# Designing a nanobody against a YlxP-like protein

The surface covered by the binder in this study is made up of part of a helix, a short loop and the strand that follows, near the C-terminus of a YlxP-like protein from Natranaerobiales. The binder is a nanobody (VHH). All structures here are computer models, and every binding outcome is a prediction drawn from them, with nothing measured.

Target sequence: MEVGILEIDISIGGIRSLKEKRKILKSTITRLKNKFNLSVAEVGYHDKWQRATLGVAAVSTDKRYLDKILQKSIDMLEKEGHFELIDYQMYFW

Starting nanobody: QVQLVESGGGLVQAGGSLRLSCAASGSISSIYRMGWYRQAPGKERELVAAITRDGDTTYADSVKGRFTISRDNAKNTVYLQMNSLKPEDTAVYYCNFLLPSDFSGGIRFRRYWGKGTPVTVSS

Folding the sequences together gives this model.
């Protein structure tokens, strides 16, 4: 059994409130969960409207599959016009 | 220390073509992902195209069918072929490399940016 974990630090532009941040993040999190069958949550910077940390997890017997879906999660996030991805960390257990 | 140098930008008429290149200098072992971003005046920086170590590509919808990203791993170089250029493609184009490094219990990815190469498409 392999567990893939991705922690993603993002900067969020073109917004003016925590309410706007939460709306954009909720939509993005829902799309990641639905598209890739991932566990996704906001795990940091809850009180900052220009920043967020997303936590992503997946389980498989195939480490290459985990790497691919986590990479595709990054690709989806980088395509979002509101986000600049600052840093990433991947863990495999 | 890794430095990224873009080239190939300039002024071009609408409908024309440009080829951007970006080479990394310094001691580099492996590159996980290479990409091109652009920023027009008054706009946020946006992803244009990216290519992974395995050759998978991602394109912004606005450039699909017109732009092609490719890489030369031996030269640590990424290219962006830009065809059928439009005035709305006018921006500063930045290359970006994502390099892995080991991290306690995992892998950290570090993002490096070029200084940018301006592209102007006149009508």
């Amino acid at each position: 059994m392999e567990v893939g974990i991705l922690e993603i630090d993002i900067s969020i532009g073109g917004i003016r409130s925590l309410k706007e941040k939460r709306k954009i993040l909720k939509s993005t999190i829902t799309r990641l969960k639905n598209k890739f069958n991932l566990s996704v949550a906001e795990v940091g910077y809850h009180d900052k409207w220009q920043r967020a940390t997303l936590g992503v997890a997946a389980v498989s017997t195939d480490k290459r599959y985990l790497d691919k879906i986590l990479q595709k999660s990054i690709d989806m996030l980088e395509k979002e016009g509101h986000f600049e991805l600052i840093d990433y960390q991947m863990y495999f257990w | 220390q890794v430095q990224l140098v873009e080239s190939g930008g300039g002024l071009v008429q609408a409908g024309g073509s440009l080829r951007l290149s970006c080479a990394a200098s310094g001691s580099i072992s492996s590159i996980y992902r290479m990409g091109w971003y652009r920023q027009a005046p008054g706009k946020e920086r946006e992803l244009v195209a990216a290519i992974t170590r395995d050759g998978d590509t991602t394109y912004a919808d606005s450039v699909k069918g017109r732009f092609t990203i490719s890489r030369d791993n031996a030269k640590n170089t990424v290219y962006l072929q830009m065809n059928s250029l439009k005035p709305e493609d006018t921006a500063v184009y930045y290359c970006n490399f994502l390099l892995p490094s080991d991290f306690s219990g995992g892998i950290r990815f570090r993002r490096y940016w070029g200084k940018g190469t301006p592209v102007t498409v006149s009508s």

Residues are numbered sequentially along each chain, without an antibody numbering scheme. Each step makes one or more mutations in the running best nanobody and is compared with it.

1. What happens when the starting design takes Y59->T in CDR2, with S104->G and R111->K in CDR3? It ranks about the same, and the starting design remains the running best. Neither version can be placed reliably on the target, so there are no contacts to interpret. Chemically, the step shrinks each side chain while keeping a positive charge at position 111.

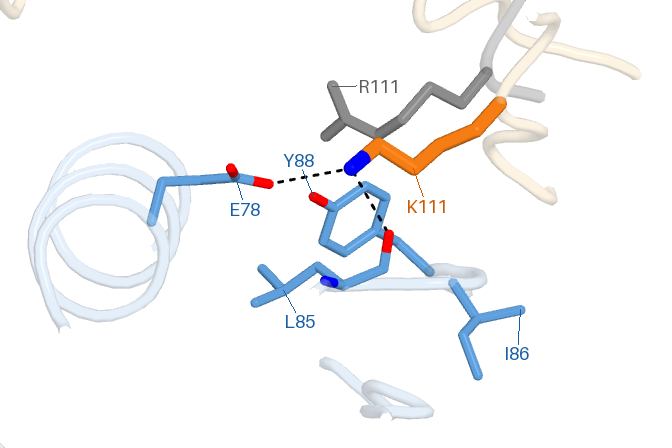
Binder mutation R111->K is shown with target E78, L85, I86 and Y88, with the old side chain in gray, the new one in orange and target residues in blue. These views use one predicted model apiece and draw its polar contacts as dashes; the text follows the consensus of the predictions, so the two can differ.

2. How does R33->V, in CDR1, affect the design? It is predicted to impair binding and is dropped. A long, positively charged side chain gives way to a short, branched hydrocarbon. The charge or the reach may be useful here, but the models settle on no binding position before or after, so contacts cannot confirm this.

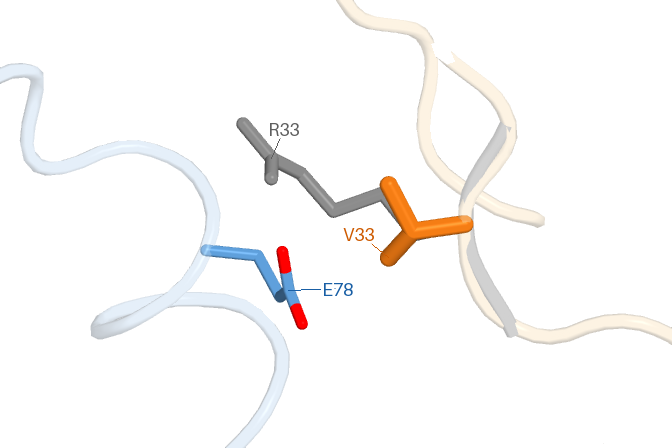
Binder mutation R33->V is shown near target E78, with the old binder laid onto the new pose.

3. What follows from T57->I in CDR2, combined with F109->Y and R111->Y in CDR3? The variant ranks higher and becomes the running best, carrying all three mutations forward. Where the starting design has no dependable placement, this one lays CDR3 along the target strand. Binder Y109 forms a backbone hydrogen bond with target Y88, rests against that residue and also hydrogen-bonds to Q71 on the target helix. Binder Y111 pairs its backbone with target I86, sits against target E78, L85, I86 and Y88, and hydrogen-bonds to E78. Tyrosine plausibly suits both sites because its ring can cover nonpolar surface while its hydroxyl reaches a polar group on the helix. Binder I57 makes no lasting contact, which points toward the tyrosines, although no mutation is isolated.

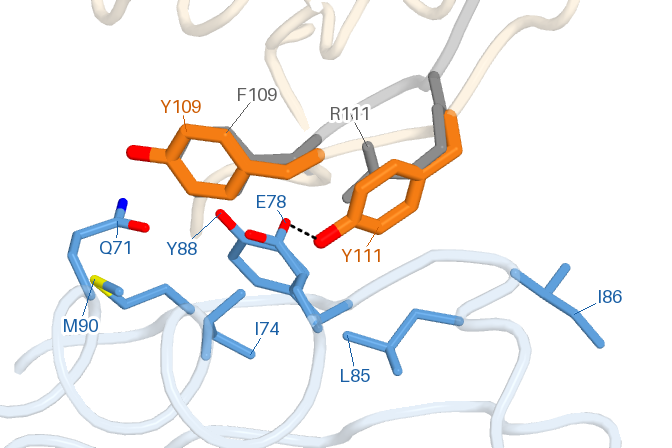
Binder mutations R111->Y and F109->Y are shown with target Q71, I74, E78, L85, I86, Y88 and M90.

4. Where does the design stand after R33->F in CDR1, plus F103->Y and G106->R in CDR3? It is predicted to bind far worse, so the running best is unchanged. Beforehand, binder R33 forms a salt bridge with target E78, binder F103 lies against target Q89 and Y91, and binder G106 grazes target M90 and Y91. Afterward, no reliable arrangement remains. Phenylalanine cannot supply the salt bridge, and arginine may be too large for the glycine's place, but the blame cannot be divided among the three mutations.

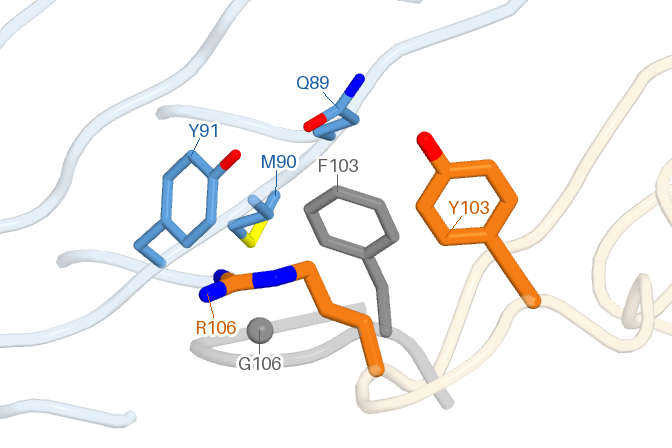
Binder mutations G106->R and F103->Y are shown with target Q89, M90 and Y91, with the variant laid onto the earlier pose.

5. What is the effect of pairing L98->H with G105->F, both in CDR3? The pair is expected to reduce affinity sharply and is discarded. In the running best, binder L98 leans on target Y88 and binder G105 just brushes target Y91, whereas the variant has no well-defined position. A polar histidine may fit poorly in the leucine's nonpolar setting, or a bulky ring in place of glycine may disturb the loop. Either could account for the loss.

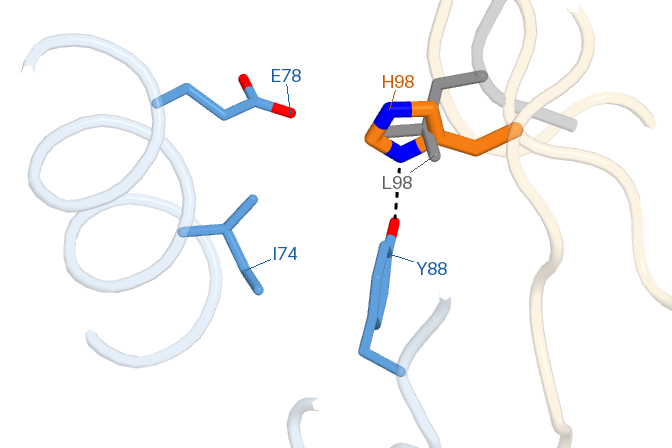
Binder mutation L98->H is shown with target I74, E78 and Y88.

6. What does R33->K do on its own in CDR1? It is predicted to improve binding greatly, and K33 enters the running best. The arginine lies against target E78 and forms a salt bridge with it, while the lysine bridges to both D75 and E78 on the target helix. Since the charge is unchanged, the likely explanation is geometry: lysine's compact ammonium group may fit between these carboxylates better than arginine's broad, flat tip. Elsewhere, binder framework residue E44 gains a hydrogen bond to H82 in the target loop, and binder F103 loses its contact with target Y91.

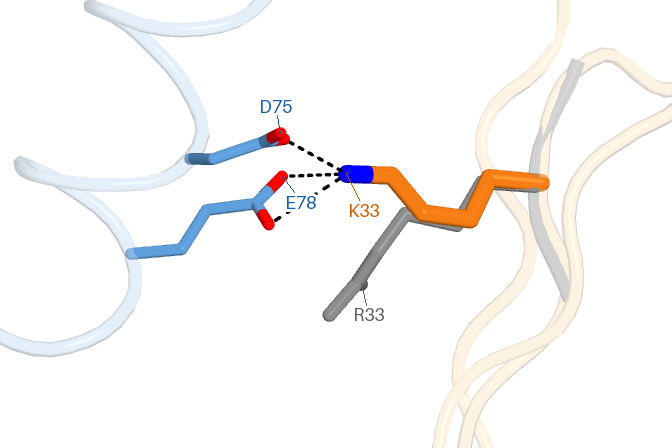
Binder mutation R33->K is shown with target D75 and E78.

7. How does the nanobody fare with R53->S in CDR2 and F103->I in CDR3? It is predicted to bind better, and both mutations are kept. Binder position 53 has no persistent contact with the target as either residue. At position 103, phenylalanine rests only on target Q89, whereas isoleucine lies against both Q89 and Y91. These target side chains project from the same face of the strand, and a branched aliphatic group may nestle against them more easily than a rigid ring. An indirect contribution from binder S53 remains possible.

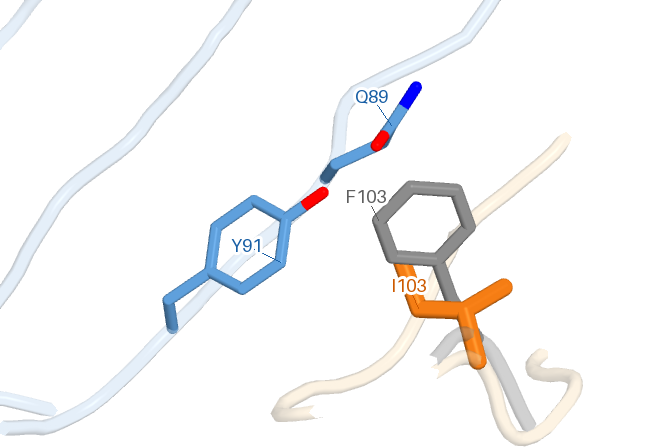
Binder mutation F103->I is shown with target Q89 and Y91.

8. What comes of K33->R in CDR1, together with I107->L and Y109->F in CDR3? This combination ranks far lower and is set aside. Binder R33 keeps the salt bridge to target E78 but gives up the one to D75. Binder F109 retains its backbone pairing and packing with target Y88 but, lacking a hydroxyl, loses the hydrogen bond to target Q71. Binder Y32 also loses contact with Q71. At binder position 107, leucine preserves the backbone hydrogen bond to target M90. Step 6 suggests that the return to arginine explains much of the drop, so the separate cost of the missing hydroxyl is uncertain.

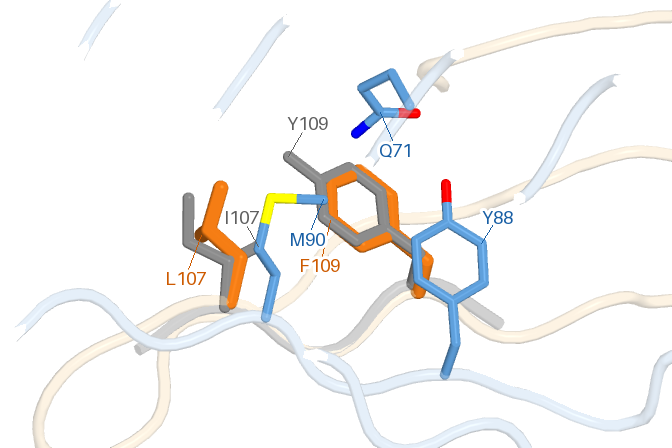
Binder mutations Y109->F and I107->L are shown with target Q71, Y88 and M90.

9. How does the single CDR3 mutation G106->W turn out? A large reduction in affinity is expected, and the glycine stays. Binder G106 only skims target M90 and Y91, yet with tryptophan there the nanobody no longer docks convincingly. The position may have little room for a large side chain, or the loop may need a backbone shape that tryptophan discourages. A residue with faint contacts is not necessarily free to change.

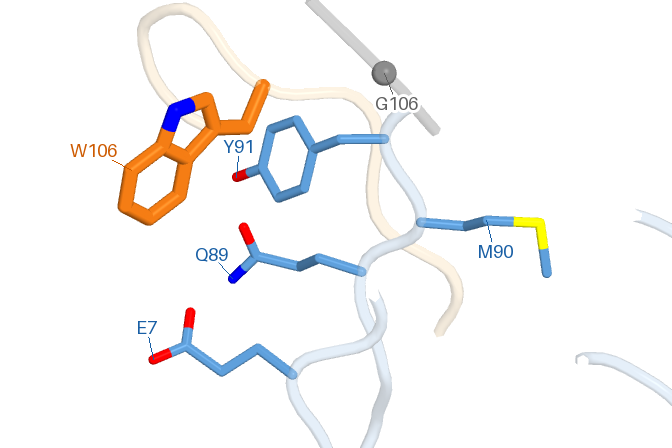
Binder mutation G106->W is shown with target E7, Q89, M90 and Y91, with the variant laid onto the earlier pose.

10. What if CDR3 receives G106->T, Y109->N and Y111->F at once? Binding is predicted to be much worse, and none is retained. The running best has G106 lightly touching the target strand, Y109 linking target Q71 and Y88, and Y111 covering target E78 and L85 through Y88. The variant cannot be positioned with confidence. Asparagine removes the ring at 109, phenylalanine removes the hydroxyl that presumably bonds to target E78, and threonine adds a branched side chain at 106. Each is a plausible cause.

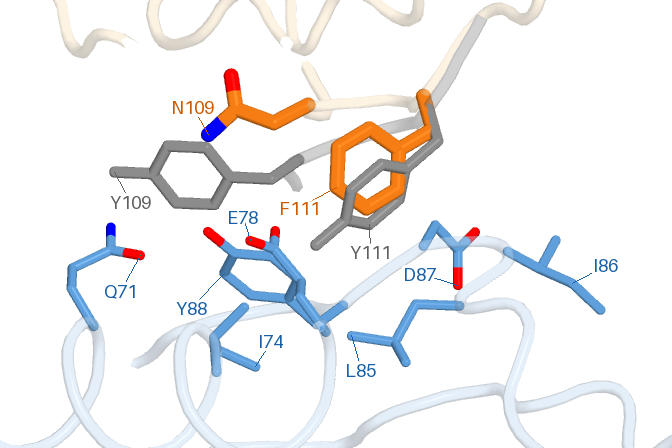
Binder mutations Y111->F and Y109->N are shown with target Q71, I74, E78 and L85 through Y88, with the variant laid onto the earlier pose.

11. What results from T58->S in CDR2, alongside L98->V and S104->P in CDR3? The set is expected to enhance affinity, and all three join the running best. Binder position 58 loses a marginal contact with target K79, and position 98 no longer rests on target Y88. Binder P104 grazes target Y91 just as the serine does. The gain in contact lies elsewhere, as binder framework residue W113 settles against target E84. Proline may stiffen the loop in a useful shape, and valine may let its neighbors shift, but the contacts at the mutated sites do not explain the improvement.

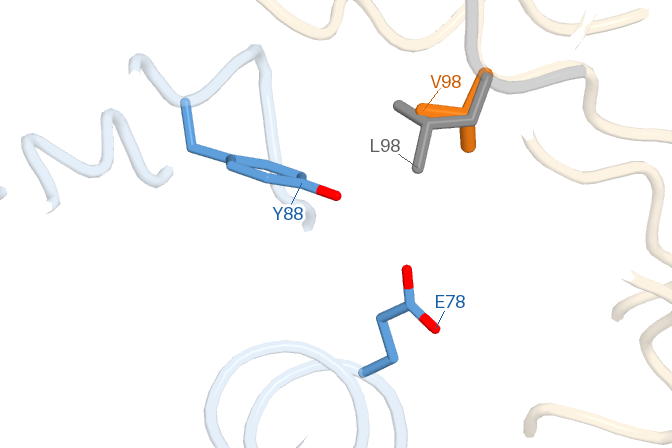
Binder mutation L98->V is shown with target E78 and Y88.

12. How do Y109->R and Y111->H in CDR3 compare with the running best? They rank far lower, so both tyrosines remain. Much of the contact pattern survives: binder R109 still hydrogen-bonds to target Q71 and pairs with and lies against target Y88, while binder H111 keeps the hydrogen bonds to target E78 and the I86 backbone. The smaller histidine, however, packs only against target E78 and L85, giving up that contact with I86, D87 and Y88. Reduced coverage, perhaps with the cost of ordering a flexible arginine, may explain why preserving the hydrogen bonds is not enough.

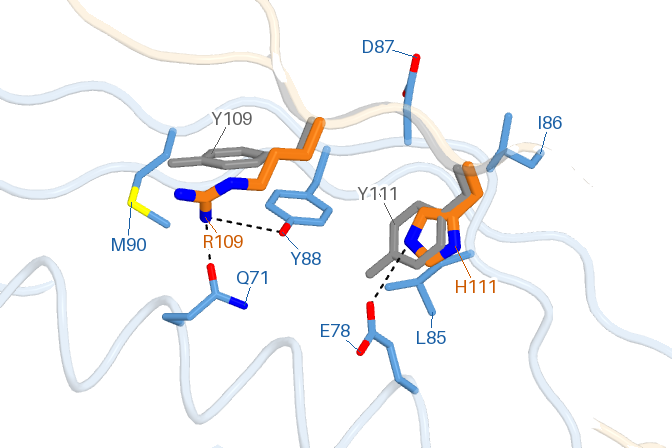
Binder mutations Y111->H and Y109->R are shown with target Q71, E78, L85 through Y88, and M90.

13. What is the outcome of Y32->H in CDR1 with G106->A in CDR3? Predicted binding is essentially unchanged, and the running best stands. Binder Y32 rests against target Q71, whereas histidine hydrogen-bonds to it. Binder A106 makes firmer contact with target Y91 than glycine does, but binder I103 loses its own contact with Y91. These exchanges may roughly cancel. In this pairing at least, position 106 appears to have room for a methyl group.

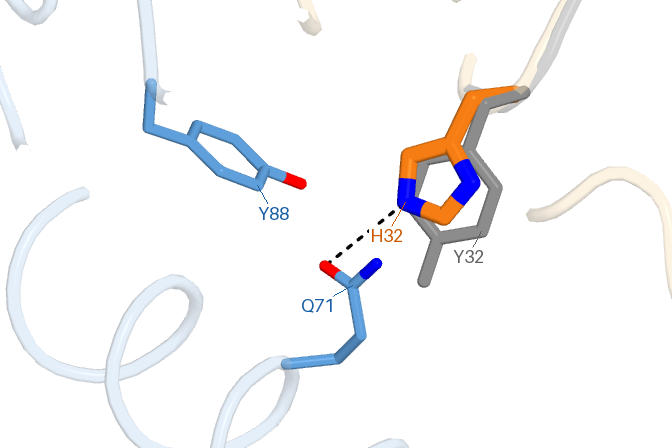
Binder mutation Y32->H is shown with target Q71 and Y88.

14. What happens with the consecutive CDR3 mutations Y109->H, R110->I and Y111->V? They are predicted to impair binding severely and are not adopted. In the running best, the tyrosines pair with the target backbone at Y88 and I86 and reach target Q71 and E78, while binder R110 lies against target D87. The variant has no trustworthy placement. Shrinking both tyrosines and removing a positive charge beside an aspartate probably undermines this central segment, though the individual effects are unresolved.

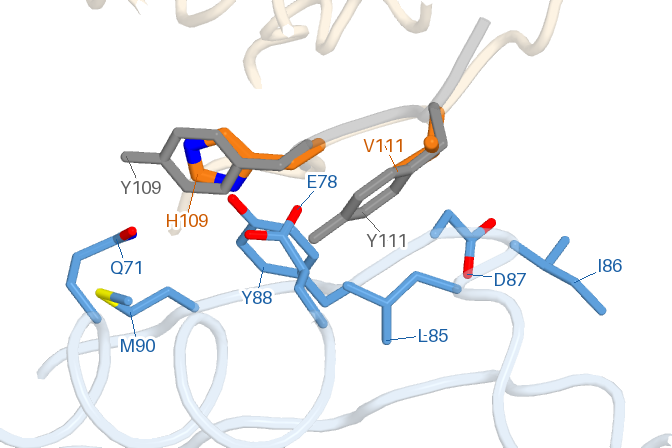
Binder mutations Y111->V and Y109->H are shown with target Q71, E78, L85 through Y88, and M90.

15. Where do I103->V, G105->S and R108->Q, all in CDR3, leave the design? It ranks about level with the running best, which is retained. Binder I103 lies against target Q89 and Y91, while the shorter valine scarcely reaches Q89. Binder G105 skims target M90, Y91 and F92, while serine sits more firmly on Y91. At binder position 108, glutamine replaces the salt bridge to target D87 with a hydrogen bond and stays against target Q89. The added contact may offset the losses, or these positions may simply tolerate modest changes.

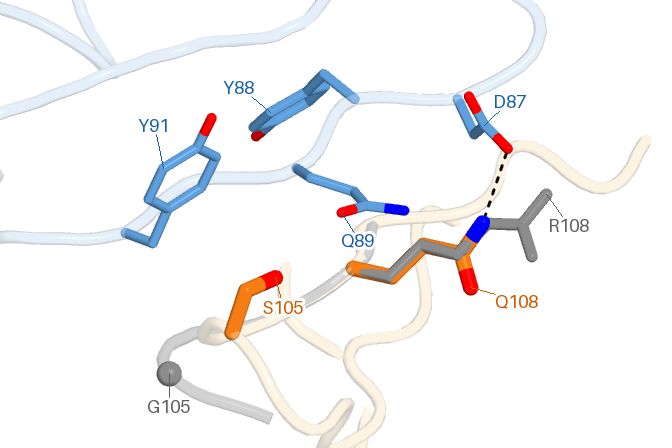
Binder mutations R108->Q and G105->S are shown with target D87, Y88, Q89 and Y91.

16. What does Y109->E alone do in CDR3? The variant is predicted to bind far worse, and the tyrosine is kept. Binder Y109 hydrogen-bonds to target Q71 and both pairs with and rests on target Y88, but with glutamate the models find no consistent complex. Glutamate has no ring to lay against Y88, and it brings a negative charge toward an already acidic surface. This step isolates the importance of position 109, though it cannot separate those explanations.

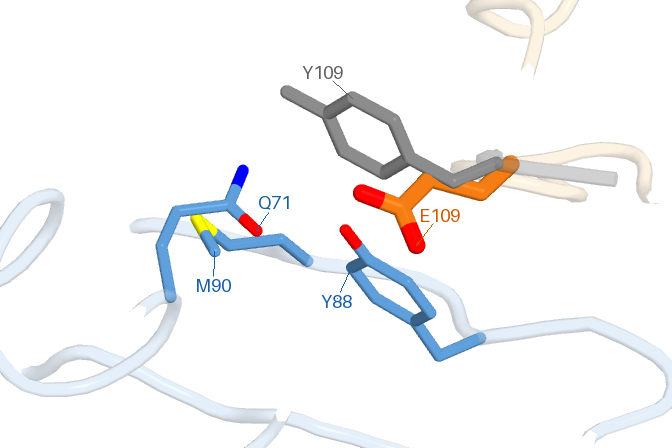
Binder mutation Y109->E is shown with target Q71, Y88 and M90, with the variant laid onto the earlier pose.

The best design overall is the one from step 11, which ranks far higher than the start and has a confidently modeled interface. It carries R33->K, R53->S, T57->I, T58->S, L98->V, F103->I, S104->P, F109->Y and R111->Y.

Final nanobody: QVQLVESGGGLVQAGGSLRLSCAASGSISSIYKMGWYRQAPGKERELVAAITSDGDISYADSVKGRFTISRDNAKNTVYLQMNSLKPEDTAVYYCNFVLPSDIPGGIRYRYYWGKGTPVTVSS

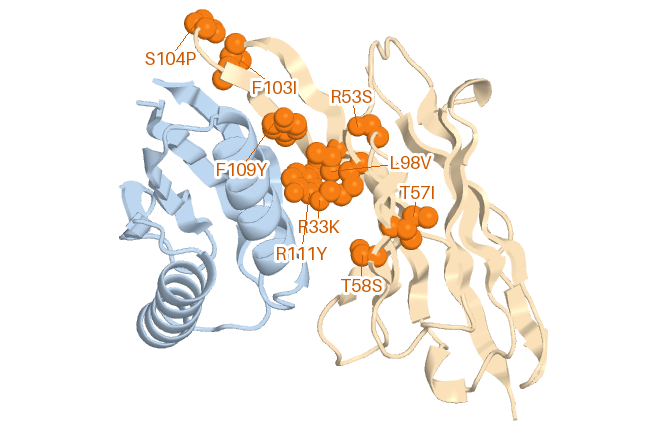
The whole final complex is shown with the target in pale blue, the binder in pale orange and the side chains that differ from the start as orange spheres.

For this target, the predictions favor a CDR3 that runs along the exposed strand, with the backbones of binder positions 107, 109 and 111 hydrogen-bonded to target M90, Y88 and I86, respectively. Tyrosine is preferred at 109 and 111, where it combines packing on the strand with hydrogen bonds to Q71 and E78 on the target helix. At binder position 33, lysine is strongly favored over arginine, apparently because it engages both target D75 and E78.

Around this core, the favored design places the branched, nonpolar binder I103 against target Q89 and Y91, binder Y32 against target Q71, and binder R108 and R110 beside target D87. The framework also takes part, with binder R45 forming a salt bridge to target E84, binder W113 resting on that same residue, and binder E44 hydrogen-bonding to target H82. Binder V98 and P104 belong to a favorable combination, though their separate roles are unknown, and modest changes at 32, 103, 105 and 108 are tolerated in the combinations tried.

The predictions argue for keeping binder position 106 as small as glycine or alanine and, less certainly, for avoiding bulk at 105. They disfavor a nonpolar residue at 33, an acidic one at 109, and every tested variant that gives up tyrosine at 109, whether alone or together with the one at 111.